# Editing a Nanobody Against a PqqD Family Protein

The target is a PqqD family protein from Archaeoglobales, possibly a single domain of it: MFLPIPGSKPRKWMRIVIHAVENKWFDDYGEFYTYVIKNADIIEIVDEEDLVHDIMKSVKAWIEDGNSIDQLRELIAIVYGIPEKFIDDILEKVKAELGLVEVQGMLLDPDY

The starting binder is a 125-residue nanobody (VHH): DVQLVESGGGLVNPGGSLRLSCAASGRTISDFTMGWFRQAPGKEREFVVAINWKGRTRDAVSLEGRFTISRDNAKNTVYLQINSLRPEDTAVYYCASSERRILALAENPEFMDYWGQGTLVTVSS

Predicted complex (target, then binder):
């Protein structure tokens, strides 16, 4: 799971492993964040540029497999453990880095 | 493409030290996360240690810090220093590289893009 560090500029992310497993539900991101930080180990801190770079490599492969943009959102969330509220922000940065445009629910390279 | 060639394997006594080398060609290693993996007979390939493009390192906790990665960008070469060798360290050691930048992802062999052929390290029992 990757979580952004509040107030970091440029934004930084924490790679987190939760070592206590409870079936808990949170309506508020602040409560979710507090619970996770209390019950997790931080194993790596990364710059957002490096996180986007690595997600971009995965997205390239997933596009080649024929995934729609909605499927890409789900794959980013599952594989990287990024909270839903940040997925579109991350995906927009990936689209910009790859020079991709959205056409009928697919990401396409306009130069192809 | 990147080609990786390991060297420095051989027979060593318990408690000794060994340095493995991984010479890269085709592309500069400073653009990659470089890693060492090993595979003992009858076991799955396991992560040993990695160094990312900025020079940060991460090792497998189970190996108790006995394995240290370093790199020499001028020689386009990565090294593995193995200290306090034990018979259970007997394995084929593989060098690998990835275009990914996050060290925690480089622990997964599925995320490695290029592999060497391996070099055998045998620690006498």

Residues are numbered sequentially along each chain, without an antibody numbering scheme. The target site combines a helical face, carrying Asp50, His53, Asp54, Lys57 and Ser58, with strand residues including Phe2, Arg15, Ile43 and Glu44. Tyr80 lies on another helical stretch. The nanobody engages this site mainly through CDR3, with help from CDR2.

All structures and binding outcomes here are computed estimates, and none has been measured. Each mutant is built from and compared with the template, the best design up to that point.

## 1. W53N/R100Y

Binder Trp53, in CDR2, only grazes target Asp50. Binder Arg100, in CDR3, lies against target Asp54 and Lys57 and hydrogen bonds to Ser58, Tyr80 and the Asp54 backbone.

Predicted binding is much stronger, and this mutant becomes the template. Asn53 makes no stable contact, while Tyr100 keeps the packing on Asp54 and Lys57 and the bond to Ser58. Its neutral ring may cover this surface without placing a positive charge beside Lys57. The gain comes despite lost contacts, including binder Glu99 with target His53 and binder Ile102 with target Val46, and cannot be assigned to either edit alone.

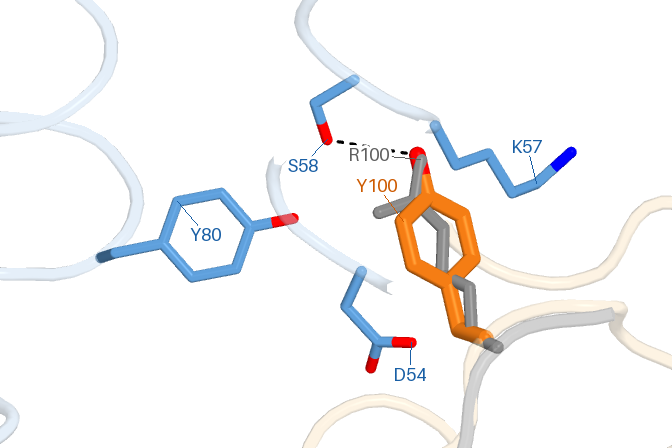
R100Y is shown with target Asp54, Lys57, Ser58 and Tyr80, with the old side chain in gray, the new one in orange and target residues in blue. Dashes in these pictures mark polar contacts in a single prediction; the description keeps to bonds found in a majority of the models.

## 2. R58A/L105E

Binder Arg58, in CDR2, hydrogen bonds to the backbone of target Ile43. Leu105, in CDR3, lightly touches target Arg15, Asp54 and Tyr80.

The pair is expected to reduce affinity sharply, so the template stands. Ala58 has no lasting contact, and Glu105 merely brushes target Val79. Binder Lys54 loses its salt bridge to target Asp50, and binder Ala104 loses its hold on target Arg15 and Glu44. New CDR2 hydrogen bonds to Glu44 and Asp50 evidently fail to compensate. A carboxylate near target Asp54 may be unfavorable, though removing Arg58 could matter as much.

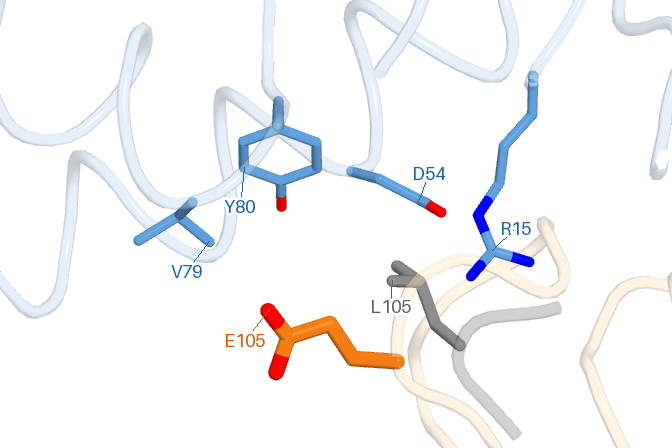
L105E is shown with target Arg15, Asp54, Val79 and Tyr80.

## 3. Y100R/I102N

Binder Tyr100 rests on target Asp54 and Lys57 and bonds to Ser58. Ile102, also in CDR3, packs against target Phe2, Leu51, Asp54 and Tyr80, and its backbone hydrogen bonds to Asp54.

By the model, this mutant is far less likely to bind, and it is discarded. No reliable pose emerges, so its contacts are unknown. A polar asparagine would plausibly suit the largely hydrophobic pocket poorly, but the simultaneous return to Arg100 prevents a separate verdict.

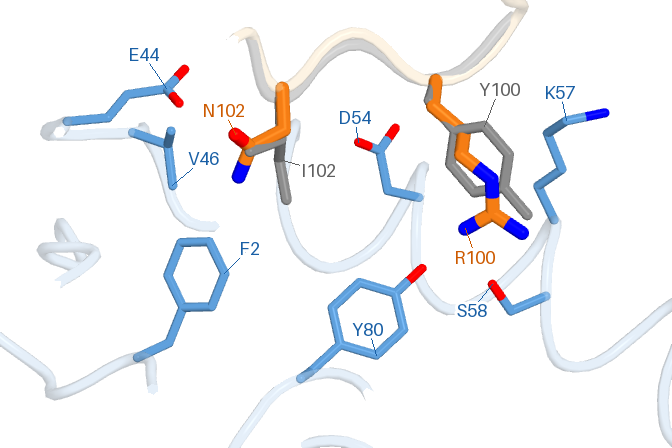
Y100R/I102N is laid onto the template's pose, with target Phe2, Val46, Asp54, Lys57, Ser58 and Tyr80.

## 4. N53W/R56N

Both edits fall in CDR2. Binder Asn53 has no stable partner, whereas Arg56 hydrogen bonds to the backbone of target Ile45.

Predicted binding is stronger, and the mutant becomes the template. The restored Trp53 just reaches target Asp50, and Asn56 makes no steady contact, so the contacts do not explain the gain. Since tryptophan can return without apparent harm, the earlier improvement probably owes more to Tyr100 than to Asn53.

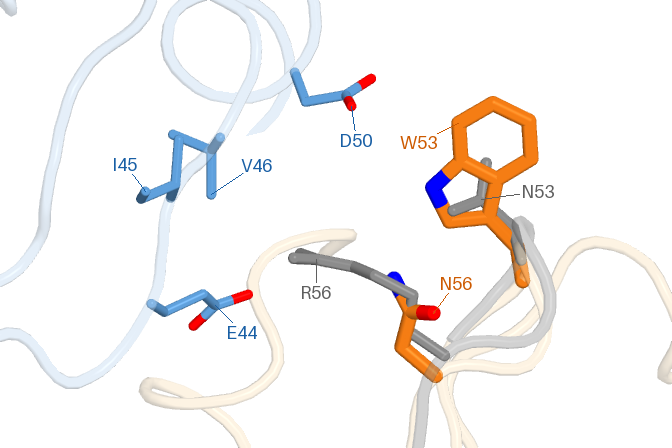
N53W/R56N is shown with target Glu44, Ile45, Val46 and Asp50.

## 5. Y100R/R101I

These edits replace binder Tyr100, over target Asp54, Lys57 and Ser58, and its CDR3 neighbor Arg101. That arginine packs against target Asp50 and His53, forms a salt bridge with Asp50 and bonds through its backbone to Asp54.

A large drop in affinity is expected, and the template is kept. The model cannot place the mutant with confidence. Isoleucine has no charge to pair with Asp50, which may contribute, but the tyrosine is lost as well.

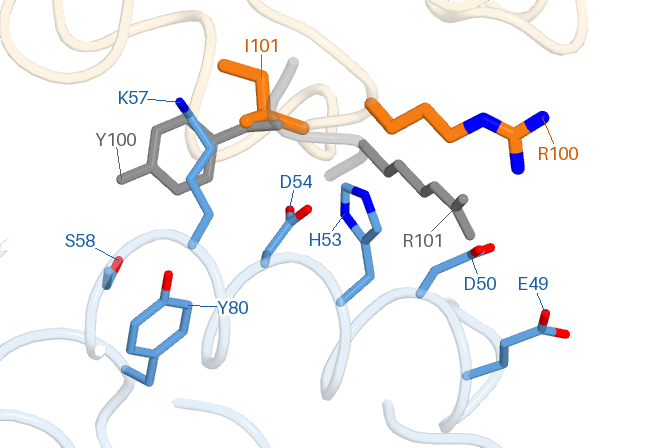
Y100R/R101I is laid onto the template's pose, with target Asp50, His53, Asp54, Lys57 and Ser58.

## 6. Y100L/L105M

Binder Tyr100 spans target Asp54, Lys57 and Ser58. In the current template, Leu105 packs against target Asp54 and Tyr80.

Predicted binding is weaker, and neither edit is retained. Leu100 keeps only the Asp54 contact, while Met105 lies against target Phe2 and Tyr80. Leucine lacks tyrosine's reach and hydroxyl, which could explain the lost Lys57 and Ser58 contacts. The methionine's own effect remains unresolved.

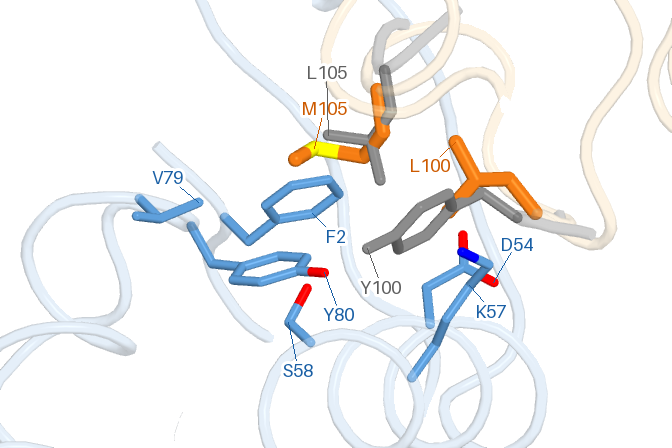
Y100L/L105M is shown with target Phe2, Asp54, Lys57, Ser58 and Tyr80.

## 7. E99Q

Binder Glu99, in CDR3, lies against target Lys57. Glutamine has nearly the same shape but no charge.

The mutant is less likely to bind, by the model, so Glu99 stays. Gln99 still packs on Lys57, but the salt bridge between that lysine and binder Asp113 disappears. The two acidic binder residues may work together to hold the lysine in position.

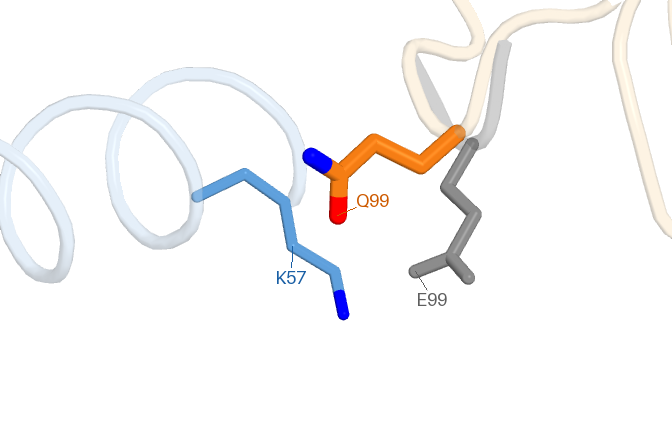
E99Q is shown with target Lys57.

## 8. A104T

Binder Ala104, in CDR3, touches target Arg15 and makes a backbone hydrogen bond to Glu44.

This edit is expected to enhance affinity, and it joins the template. Thr104 hydrogen bonds to both Arg15 and Glu44 through backbone and side chain, and packs against both residues and target Ile43. Threonine probably suits these strands because it supplies a hydroxyl and a little extra packing surface while remaining compact. As the only edit, it can take the credit.

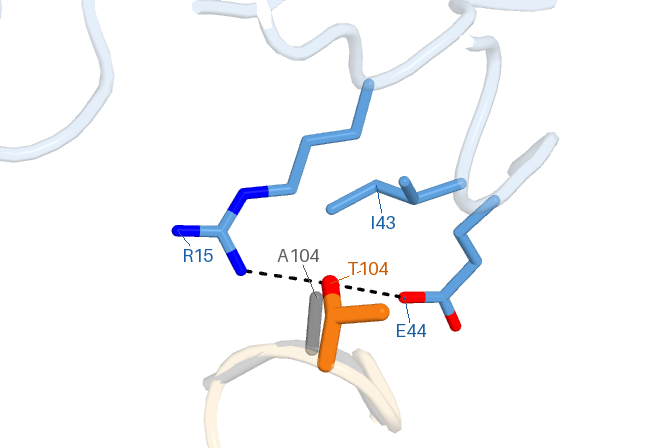
A104T is shown with target Arg15, Ile43 and Glu44.

## 9. Y100S

Binder Tyr100 covers target Asp54 and Lys57 and bonds to Ser58. Serine keeps a hydroxyl but removes the ring.

Predicted binding is much weaker, leaving the template unchanged. Ser100 hydrogen bonds to Asp54, but the packing and the Ser58 bond are gone. Binder Leu105 also trades its Asp54 contact for one with target Arg15. A hydroxyl so close to the backbone apparently cannot replace one carried on a broad ring.

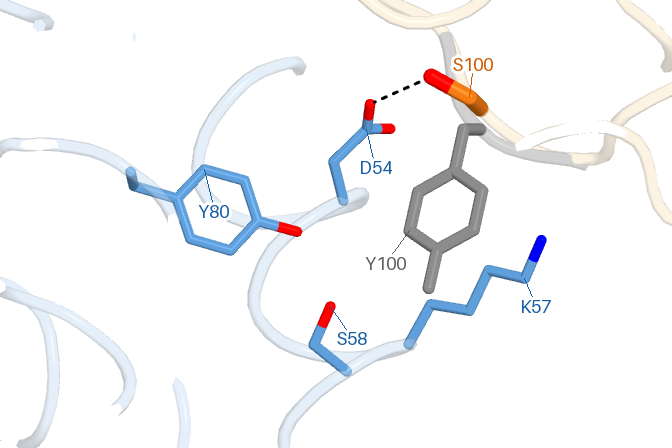
Y100S is shown with target Asp54, Lys57, Ser58 and Tyr80.

## 10. D113I

Binder Asp113, near the end of CDR3, forms a salt bridge with target Lys57.

By the model, the mutant is much less likely to bind, and Asp113 is kept. No trustworthy pose is found. Losing the charge pair is a likely factor, but E99Q also loses that bridge at a smaller cost. Isoleucine may additionally disturb the shape of the loop.

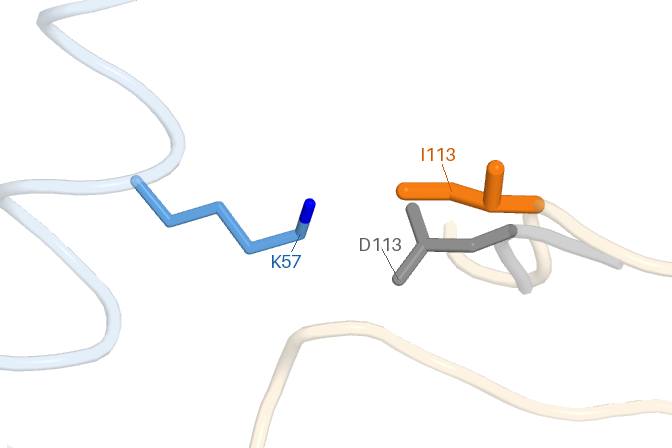
D113I is laid onto the template's pose, with target Lys57.

## 11. Y100K/L105Q

Binder Tyr100 contacts target Asp54, Lys57 and Ser58, while Leu105 rests against Asp54 and Tyr80.

These edits are expected to reduce affinity greatly and are dropped. The binding pose is uncertain. Lysine could be repelled by target Lys57, and glutamine would offer Tyr80 less hydrophobic surface, but the two effects cannot be separated.

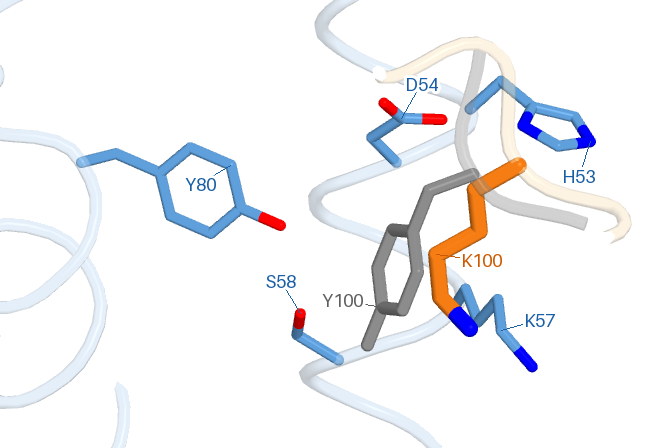
Y100K is laid onto the template's pose, with target His53, Asp54, Lys57, Ser58 and Tyr80.

## 12. E99M/T104I

Binder Glu99 sits against target Lys57. Thr104 bonds to target Arg15 and Glu44 and also packs on Ile43.

Predicted binding is far weaker, so the template holds. The model gives no dependable pose. Isoleucine preserves threonine's branching but adds bulk and lacks its hydroxyl, while methionine removes the negative charge beside Lys57. Either could contribute.

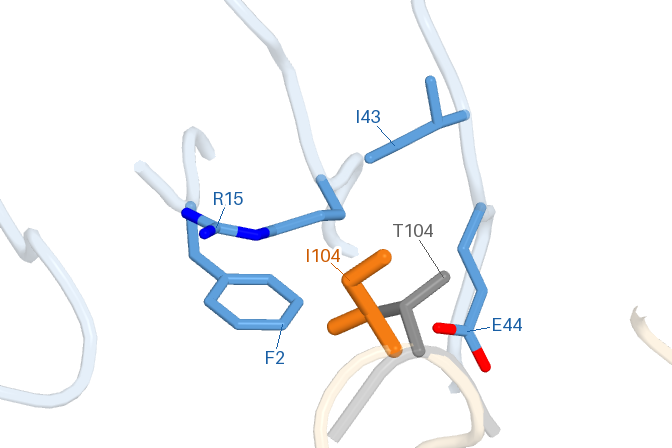
T104I is shown with target Phe2, Arg15, Ile43 and Glu44.

## 13. Y100S/T104H

This mutant alters binder Tyr100, on the target helix at Asp54, Lys57 and Ser58, and Thr104, on the strands at Arg15, Ile43 and Glu44.

It is far less likely to bind, by the model, and is set aside. No convincing pose results. Histidine may be too large for threonine's place, but Y100S alone already carries a large predicted penalty, so little can be inferred about His104.

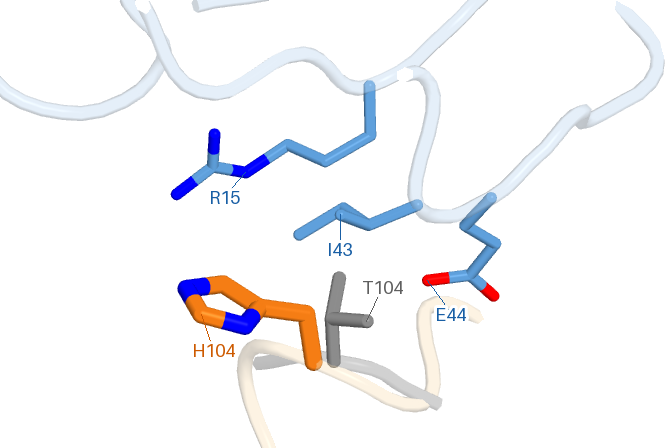
T104H is shown with target Arg15, Ile43 and Glu44.

## 14. Y100A

Alanine reduces binder Tyr100 to a methyl group, removing the side chain that packs on target Asp54 and Lys57 and bonds to Ser58.

The edit is expected to reduce affinity, and tyrosine remains. Ala100 scarcely reaches Asp54 and Lys57, and binder Leu105 again loses its Asp54 contact. The ring may therefore support neighboring packing as well as its own. The contacts do not explain why alanine costs less than serine.

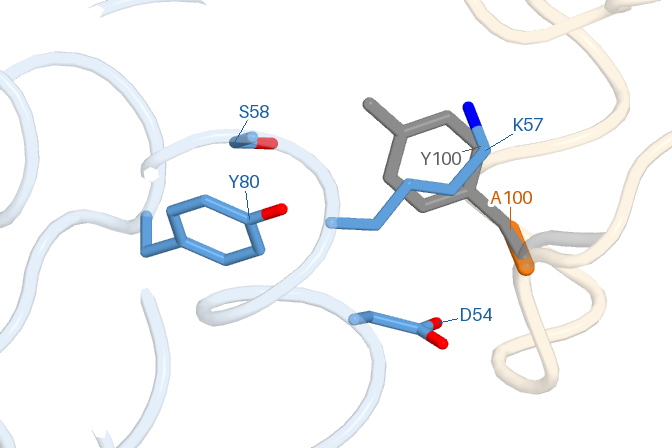
Y100A is shown with target Asp54, Lys57, Ser58 and Tyr80.

## 15. I102F/T104P

Binder Ile102 now nestles among target Phe2, Val46, Leu51 and Asp54, with a backbone bond to Asp54. Thr104 engages target Arg15 and Glu44 through both backbone and side chain.

Predicted binding is much weaker, and the template is retained. The mutant cannot be positioned reliably. Phenylalanine may overfill the pocket, while proline lacks both a hydroxyl and a backbone amide hydrogen and could disrupt the bonds to the strands.

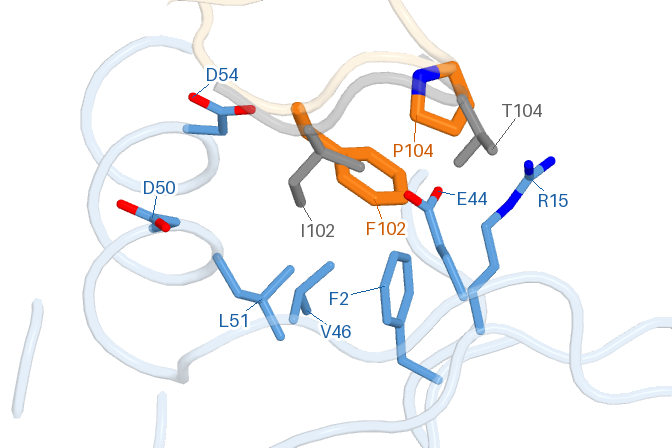
I102F/T104P is laid onto the template's pose, with target Phe2, Arg15, Glu44, Val46, Leu51 and Asp54.

## 16. Y100V/T104R

Binder Tyr100 reaches across target Asp54 and Lys57 to Ser58, and Thr104 fits against target Arg15, Ile43 and Glu44.

The model makes this mutant much less likely to bind, so neither edit is carried forward. Its pose is unresolved. Valine is probably too short to replace the ring. Arginine might pair with Glu44, but would also bring bulk and positive charge next to Arg15.

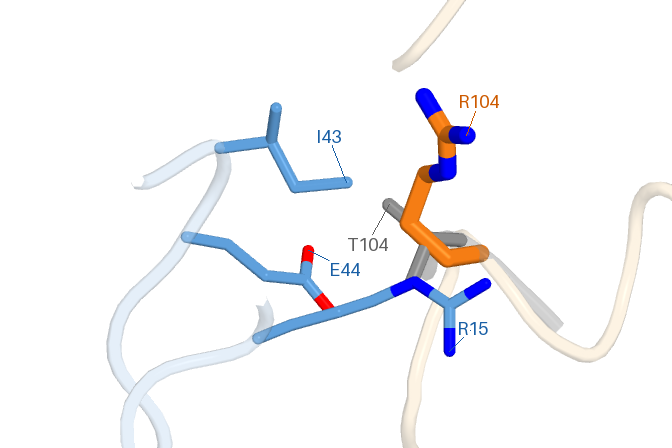
T104R is laid onto the template's pose, with target Arg15, Ile43 and Glu44.

## 17. Y100D/T104F

The edits remove binder Tyr100 from target Asp54, Lys57 and Ser58, and Thr104 from target Arg15, Ile43 and Glu44.

Affinity is expected to fall steeply, and the template stays. No credible pose is obtained. Aspartate could be repelled by Asp54, and phenylalanine puts a large nonpolar ring where a hydroxyl made hydrogen bonds. Their individual costs are unknown.

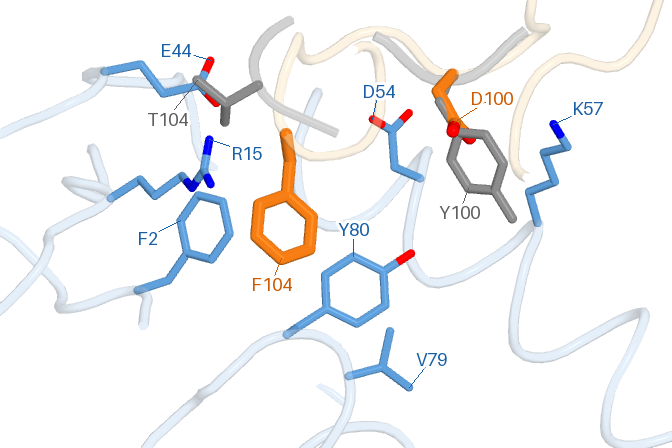
Y100D/T104F is laid onto the template's pose, with target Arg15, Glu44, Asp54, Lys57 and Tyr80.

## The resulting design

The best design is mutant 8, which differs from the start by R56N/R100Y/A104T. Its interface is modelled with confidence, and its predicted binding is much stronger than that of the starting nanobody.

Its sequence is: DVQLVESGGGLVNPGGSLRLSCAASGRTISDFTMGWFRQAPGKEREFVVAINWKGNTRDAVSLEGRFTISRDNAKNTVYLQINSLRPEDTAVYYCASSEYRILTLAENPEFMDYWGQGTLVTVSS

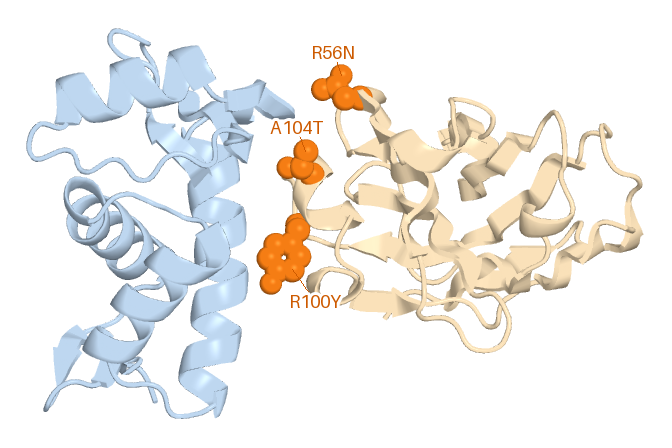
The whole final complex is shown with the target in pale blue, the binder in pale orange and the side chains that differ from the start as orange spheres.

## What this target wants from a binder

The predictions favor a CDR3 that joins the target's helical face to its strands. At binder position 100 they favor tyrosine, with its ring over target Asp54 and Lys57 and a hydrogen bond to Ser58. At 104 they favor compact, polar threonine against target Arg15, Ile43 and Glu44. Between these, binder Ile102 occupies the hydrophobic pocket of target Phe2, Val46 and Leu51, and the Leu103 backbone bonds to target Glu44. Binder Leu105 adds packing on target Asp54 and Tyr80.

Complementary charges surround this core. Binder Lys54 pairs with target Asp47 and Asp50, binder Arg101 with Asp50, and acidic binder residues 99 and 113 attend target Lys57.

The predictions most directly argue against shrinking Tyr100 or neutralizing Glu99 or Asp113. They also caution against bulky residues or proline at 104, polar or aromatic replacements at 102, polar residues at 105, and losing Arg58 or Arg101, although those edits appear only in pairs and their individual effects remain uncertain.